Student: The target is 30S ribosomal protein S17 from a Candidatus Woesearchaeota archaeon. Its sequence: MARLVWVIQTATKDKNKLKGRIKKYKRTEIAQFEVPFSSDFAIGDWVEVSEWGGTAGTRKATKIKKLK
The starting design, an 83-residue minibinder: SNSSAELAELARDILRGMFEESREEGNLSEGRLDIEMRDLKDMFREMGFSPAERRVMNRAAREFLRELRAEHRRLLRARRAAQ

Modelled complex:
């Protein structure tokens, strides 16, 4: 199972941040992400989560790395 | 990643991340390493790698997964010995 591999589902620019949702590969798990804006990220990109933030019930991916 | 070395490194990095996540969740110390080559092959194909690229990545992944499984077995033995 690819536990660290996610796909960007939605992405919206808000000031100098990019916010959206990522879906875990072959799982139902969906998470929020909020990262500094970067032109490298787009819907459909495959990413690895490098850092999580937020609260225990509402974790956000605060650093992601593009895999493909 | 275009070169064989870069593709192999990517496959290993993905596997390393999966192994580390399993360890952090406690799965390695309580159970089995739930990583299988079939799932990795499917993932690489769905990511859009070519057949030639996948050949390199699958080989690297198979070799590294063997190493990770050996490390997992050593972890389990060490925990039993400490009980």
């Amino acid at each position: 199972m690819a536990r660290l591999v996610w796909v960007i589902q939605t992405a919206t620019k808000d000031k100098n941040k990019l916010k959206g949702r990522i879906k875990k590969y072959k799982r139902t798990e969906i998470a929020q992400f909020e990262v500094p804006f970067s032109s490298d990220f787009a819907i459909g990109d495959w990413v690895e989560v490098s850092e999580w933030g937020g609260t225990a019930g509402t974790r956000k991916a605060t650093k992601i790395k593009k895999l493909k | 990643s275009n070169s064989s070395a870069e593709l192999a490194e990517l496959a290993r990095d993905i596997l390393r991340g999966m192994f580390e996540e399993s360890r952090e969740e406690g799965n390695l110390s309580e159970g089995r390493l739930d990583i299988e080559m079939r799932d990795l092959k499917d993932m690489f194909r769905e990511m859009g790698f070519s057949p030639a690229e996948r050949r390199v990545m699958n080989r690297a992944a198979r070799e590294f997964l063997r190493e990770l499984r050996a490390e997992h077995r050593r972890l389990l033995r060490a925990r039993r010995a400490a009980q």
Where do they meet?

Tutor: Every structure and outcome here is computed, not measured. The site combines a hydrophobic patch, target V5, Y25, W46 and L67, with basic target residues such as R3, K24 and K68. The binder meets it with two helices and a loop. Each variant is compared with the best design so far, the reference.

Student: If I introduce L to A at position 10, E to D at 21, D to P at 42 and G to T at 48, does binding go down?

Tutor: Yes, predicted binding drops sharply, and no reliable pose emerges. The shorter D21 may miss the salt bridge to target K24, and proline probably disrupts helix 2.

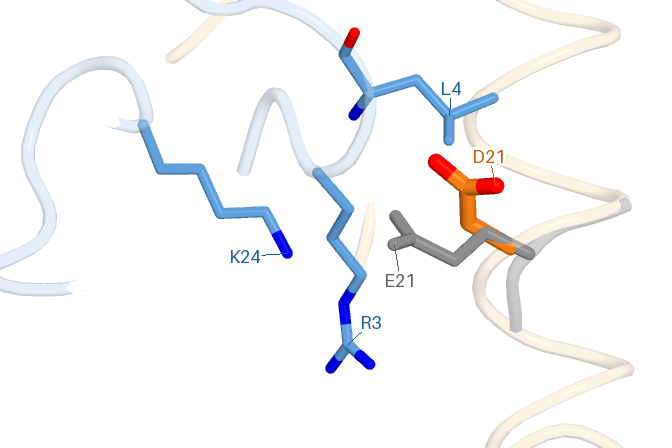
E to D at position 21, overlaid on the reference pose, with the old side chain gray, the new orange, and target R3, L4 and K24 blue. The close-ups each come from a single predicted structure, whose polar contacts are dashed; the text follows the consensus of the predictions, so the two can differ.

Student: Do E to K at position 36 and M to W at 43 bring stronger binding?

Tutor: No, modelled binding weakens greatly, with no settled placement. Binder M43 rests against target V5 and Y25, where tryptophan may be too bulky, though its effect isn't isolated.

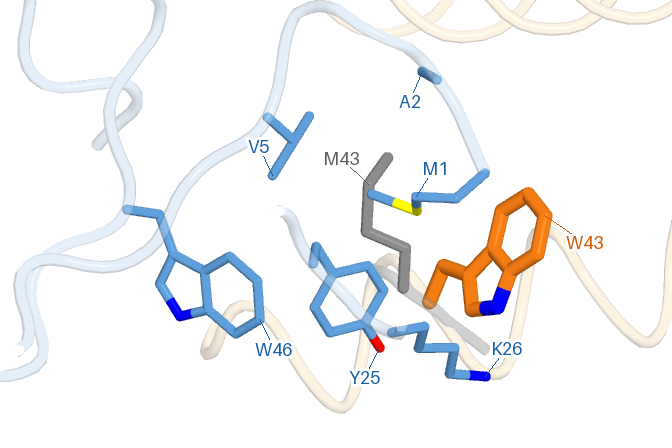
M to W at position 43, with target V5, Y25 and W46.

Student: Is a variant with E to S at position 46 and M to Y at 47 likely to gain or lose affinity?

Tutor: Likely to lose it. The pose is uncertain, but serine may fall short of the hydrogen bond to target Y25, and tyrosine may fit target W46, L67 and K68 less readily than flexible methionine.

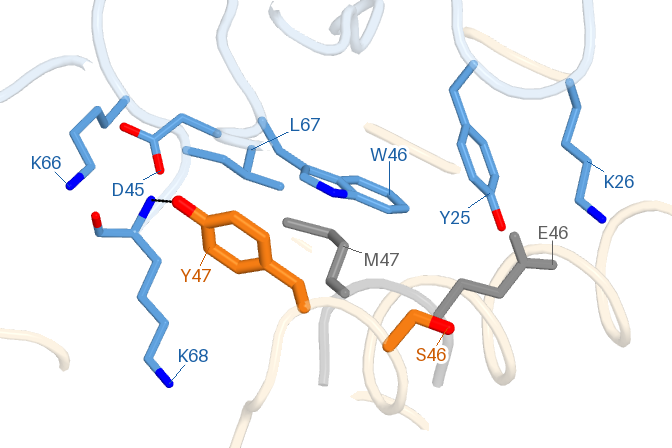
E to S at position 46 and M to Y at 47, with target Y25, W46 and L67.

Student: Is the interaction reinforced by L to R at position 10, D to P at 13, I to L at 14 and E to Q at 36?

Tutor: No, likely undermined, with no dependable pose. Proline lacks a backbone amide hydrogen and may distort helix 1, which holds I14 against target L67.

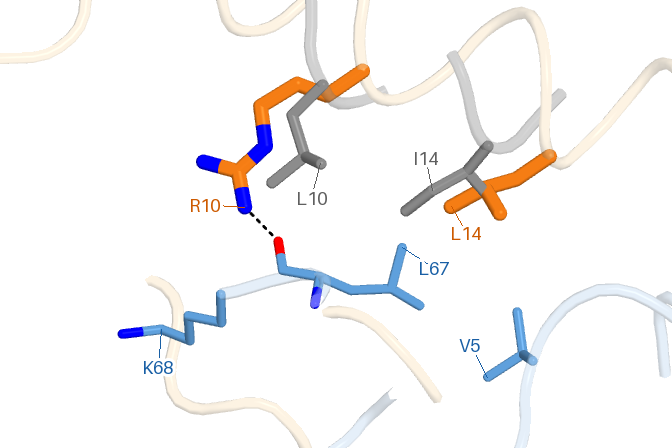
I to L at position 14 and L to R at 10, with target V5, L67 and K68.

Student: E to Y at positions 25 and 46, E to W at 36 and G to W at 48 would impair recognition. True?

Tutor: True, predicted recognition suffers badly, and the docking is unresolved. Large rings may disturb the hydrogen bonds from binder E46 to target Y25 and from binder G48's backbone to target K68.

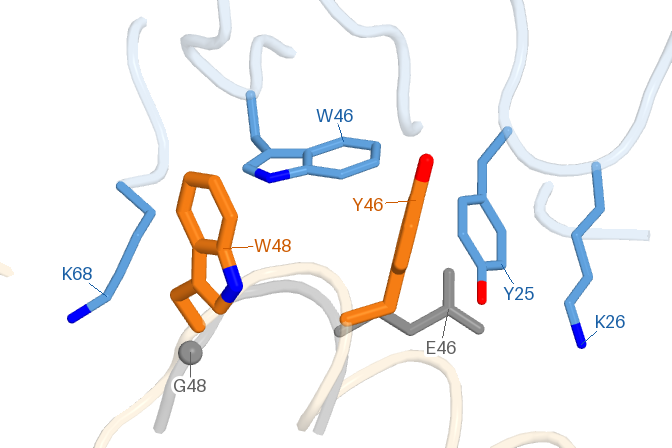
E to Y at position 46 and G to W at 48, with target Y25, W46 and K68.

Student: Predict how E to F at position 21, D to E at 34, E to A at 36 and F to I at 49 affect complex formation.

Tutor: It is predicted to be strongly disfavoured, with no clear arrangement. Phenylalanine cannot keep the salt bridge to target K24, and position 49 loses the ring lying against target K68.

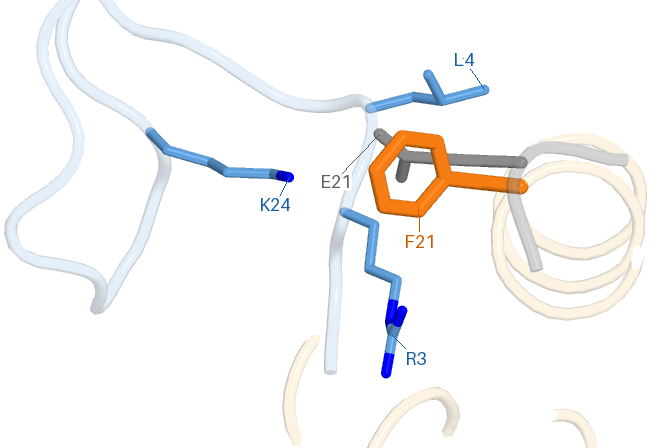
E to F at position 21, overlaid on the reference pose, with target R3, L4 and K24.

Student: So if I introduce L to Q at position 10 and E to N at 46, does binding go down?

Tutor: Yes, computed binding falls steeply, leaving the pose uncertain. Binder L10 only grazes target L67, so disturbing E46's contacts with target Y25 and W46 seems the likelier cause.

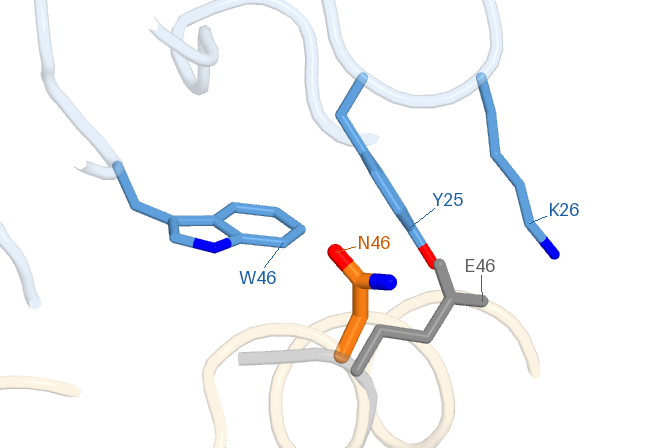
E to N at position 46, overlaid on the reference pose, with target Y25, K26 and W46.

Student: Do D to Y at position 13, I to R at 14, D to L at 39 and M to K at 43 strengthen binding?

Tutor: No, expected binding is far weaker, with no trustworthy pose. Positive charges replace hydrophobic side chains touching target L67, V5 and Y25, probably a poor match for a greasy patch with basic neighbours.

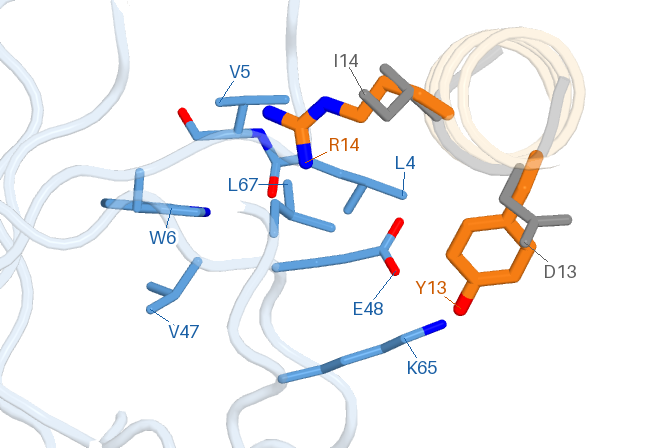
I to R at position 14 and D to Y at 13, overlaid on the reference pose, with target V5, E48 and L67.

Student: Would E to R at position 21 and F to V at 49 gain or lose affinity?

Tutor: Likely lose a great deal. The new contacts are unclear, but arginine may repel target K24, which glutamate attracts, and valine offers target K68 less surface.

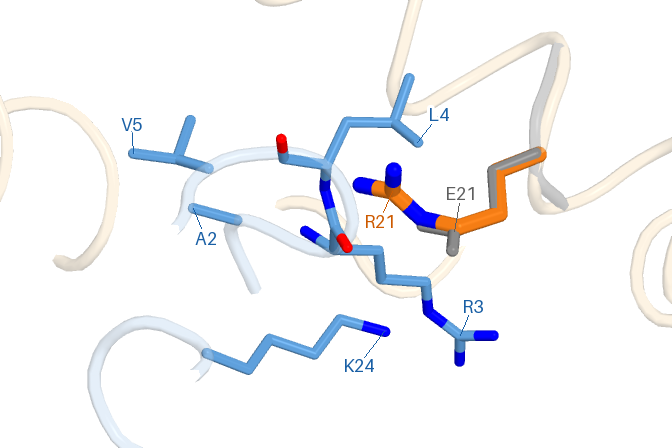
E to R at position 21, overlaid on the reference pose, with target R3 and K24.

Student: Do E to S at position 21, E to Q at 25, D to L at 34 and D to E at 42 reinforce the interaction?

Tutor: No, they likely undermine it, and no firm pose results. Removing three acids, including the partner of target K24, plausibly reduces attraction to this basic site.

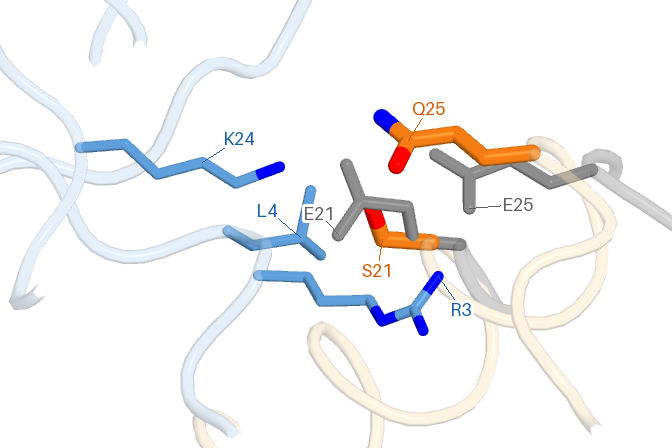
E to S at position 21 and E to Q at 25, overlaid on the reference pose, with target R3 and K24.

Student: M to F at position 47 and F to I at 49 would impair recognition. True?

Tutor: True, modelled recognition is severely impaired, with the placement in doubt. Both positions stay hydrophobic, so shape probably matters around target W46, L67 and K68.

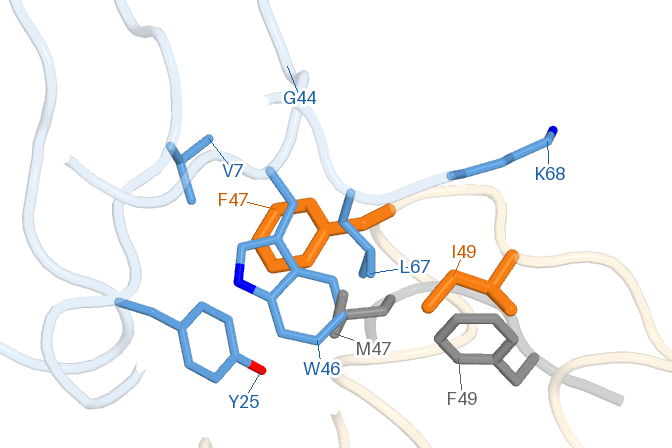
M to F at position 47 and F to I at 49, with target W46, L67 and K68.

Student: What do I to W at position 14 and E to D at 46 do to complex formation?

Tutor: It is predicted to be favoured, making this the reference. The pose shifts: binder position 14 leaves target L67 to lie against target R3 and V5 and hydrogen-bond to target E48. Binder D46 keeps glutamate's contacts. Binder D13 gains a salt bridge to target R3, which may help, although E21 nears the like-charged target E29.

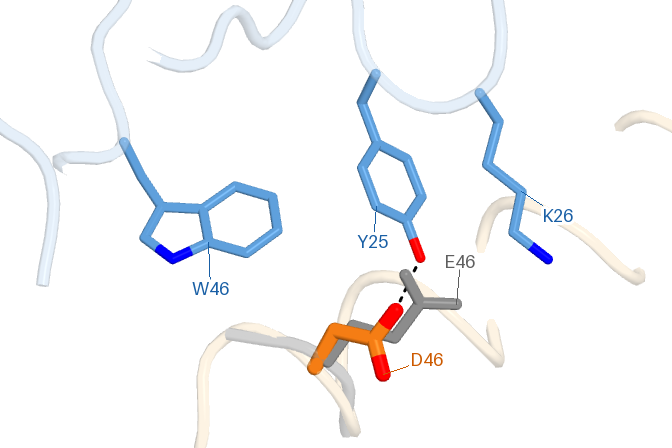
E to D at position 46, with target Y25, K26 and W46.

Student: If I now introduce W to I at position 14 and D to E at 39, does binding go down?

Tutor: No, predicted binding goes up, and both carry forward. Binder I14 touches target V5, so tryptophan appears dispensable. Binder E39, like the aspartate it replaces, contacts target K26 and pairs with target R27, perhaps at a more comfortable reach. Binder L10 and D13 add contacts with target R3 and M1 respectively, while M47 loses target L67.

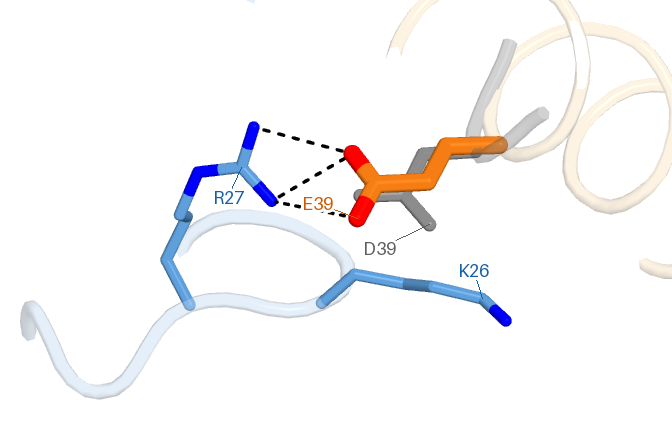
D to E at position 39, with target K26 and R27.

Student: Do R to K at position 16 and R to S at 32 give stronger binding than the reference?

Tutor: No, computed binding weakens greatly, despite removing a like charge near target R27. Binder K16 loses arginine's contact with target A2, and D13 loses hydrogen bonds to the backbone of target M1 and R3, suggesting a loosened grip on the target's N-terminus.

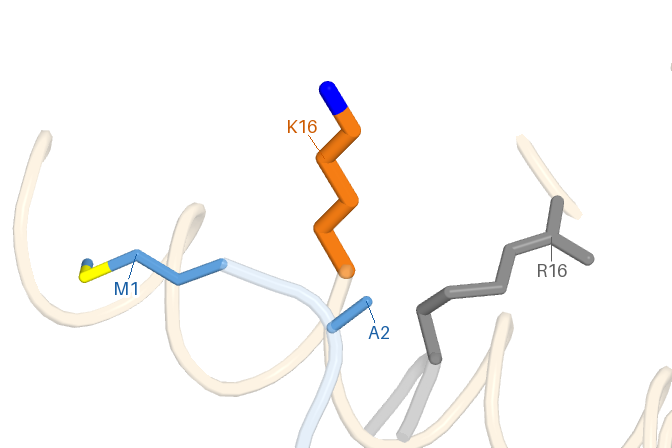
R to K at position 16, with target M1 and A2.

Student: Do M to L at position 18, E to M at 20, I to A at 35 and D to E at 46 gain or lose affinity?

Tutor: They likely gain it, and this becomes the reference. The substituted positions barely change their contacts, so these don't explain the gain. Elsewhere, binder R16 adds a hydrogen bond to target M1's backbone, and E39 reaches target Y25.

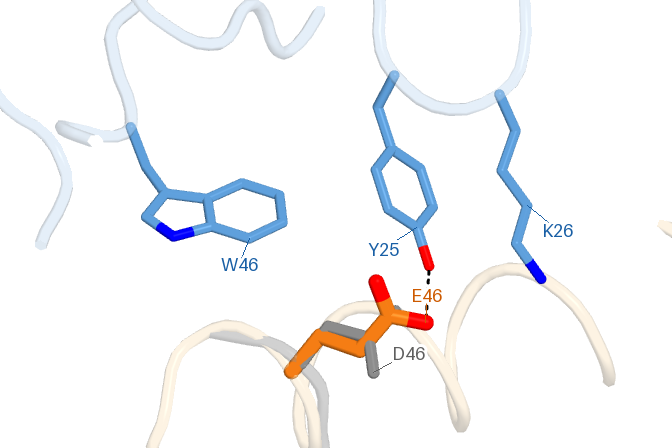
D to E at position 46, with target Y25, K26 and W46.

Student: Is the interaction reinforced by E to Y at position 46 and M to V at 47?

Tutor: No, likely much undermined. Both still touch target W46, but the hydrogen bond to target Y25 disappears, as do the salt bridges from binder D13 and E39 to target R3 and R27. Added packing against target L67 apparently cannot compensate.

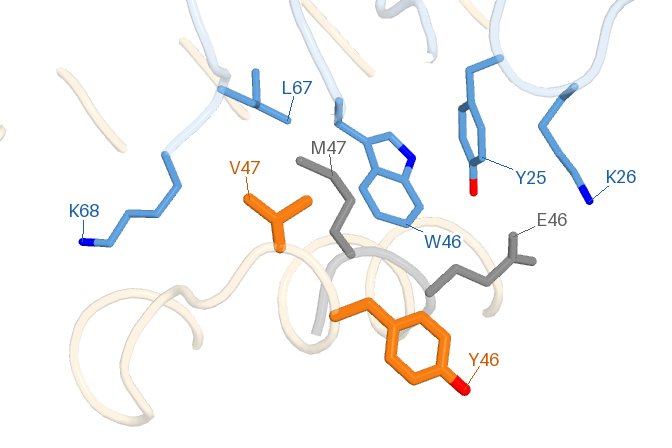
E to Y at position 46 and M to V at 47, with target Y25, W46 and L67.

Student: G to W at position 17 and G to D at 48 would impair recognition. True?

Tutor: True, expected recognition is far poorer, with no convincing pose. Binder G17 skims target A2, R3 and L4, perhaps leaving no room for tryptophan, and the loop may need G48's flexibility.

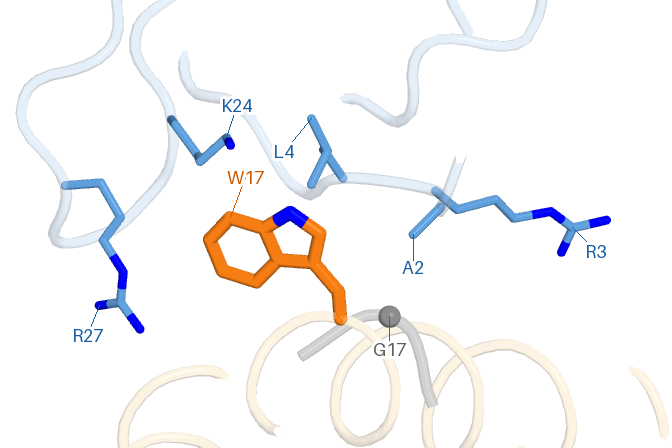
G to W at position 17, with target A2, R3 and L4.

Student: Predict the effect of I to D at position 14 and M to D at 47 on complex formation.

Tutor: It is predicted to be heavily disfavoured, and the pose is undefined. These positions cover target V5 and W46, where burying carboxylates is probably costly despite the basic surroundings.

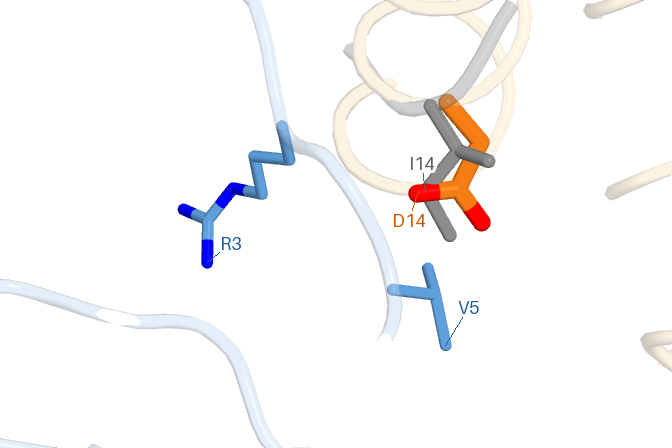
I to D at position 14, overlaid on the reference pose, with target R3 and V5.

Student: Which design is best overall?

Tutor: The one differing from the start by M to L at position 18, E to M at 20, I to A at 35 and D to E at 39. Its predicted binding is far better, with a confidently modelled interface: SNSSAELAELARDILRGLFMESREEGNLSEGRLDAEMRELKDMFREMGFSPAERRVMNRAAREFLRELRAEHRRLLRARRAAQ

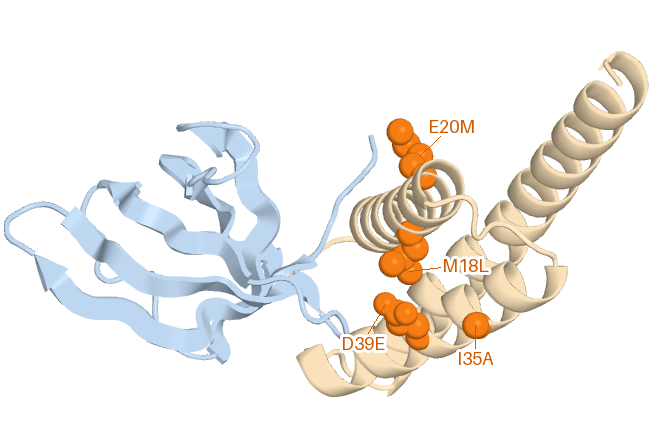
The final complex, with the target pale blue, the binder pale orange and side chains differing from the start as orange spheres.

Student: What does this target want from a binder?

Tutor: The predictions favour a hydrophobic centre: binder I14 and M43 on target V5, M43 also on target Y25, M47 on target W46, and F49 on target K68. Around it they favour acids: binder D13 for target R3, E21 for target K24 and R27, E39 for target R27, and D42 for target K26. Binder position 46 suits glutamate or aspartate, hydrogen-bonded to target Y25, while R16 holds the target's N-terminus.

They disfavour helix prolines, charges in the hydrophobic centre, losing the acid at binder position 21 or 46, and large rings at 17, 43 or 47. Because the substitutions come in groups, each individual preference remains an inference.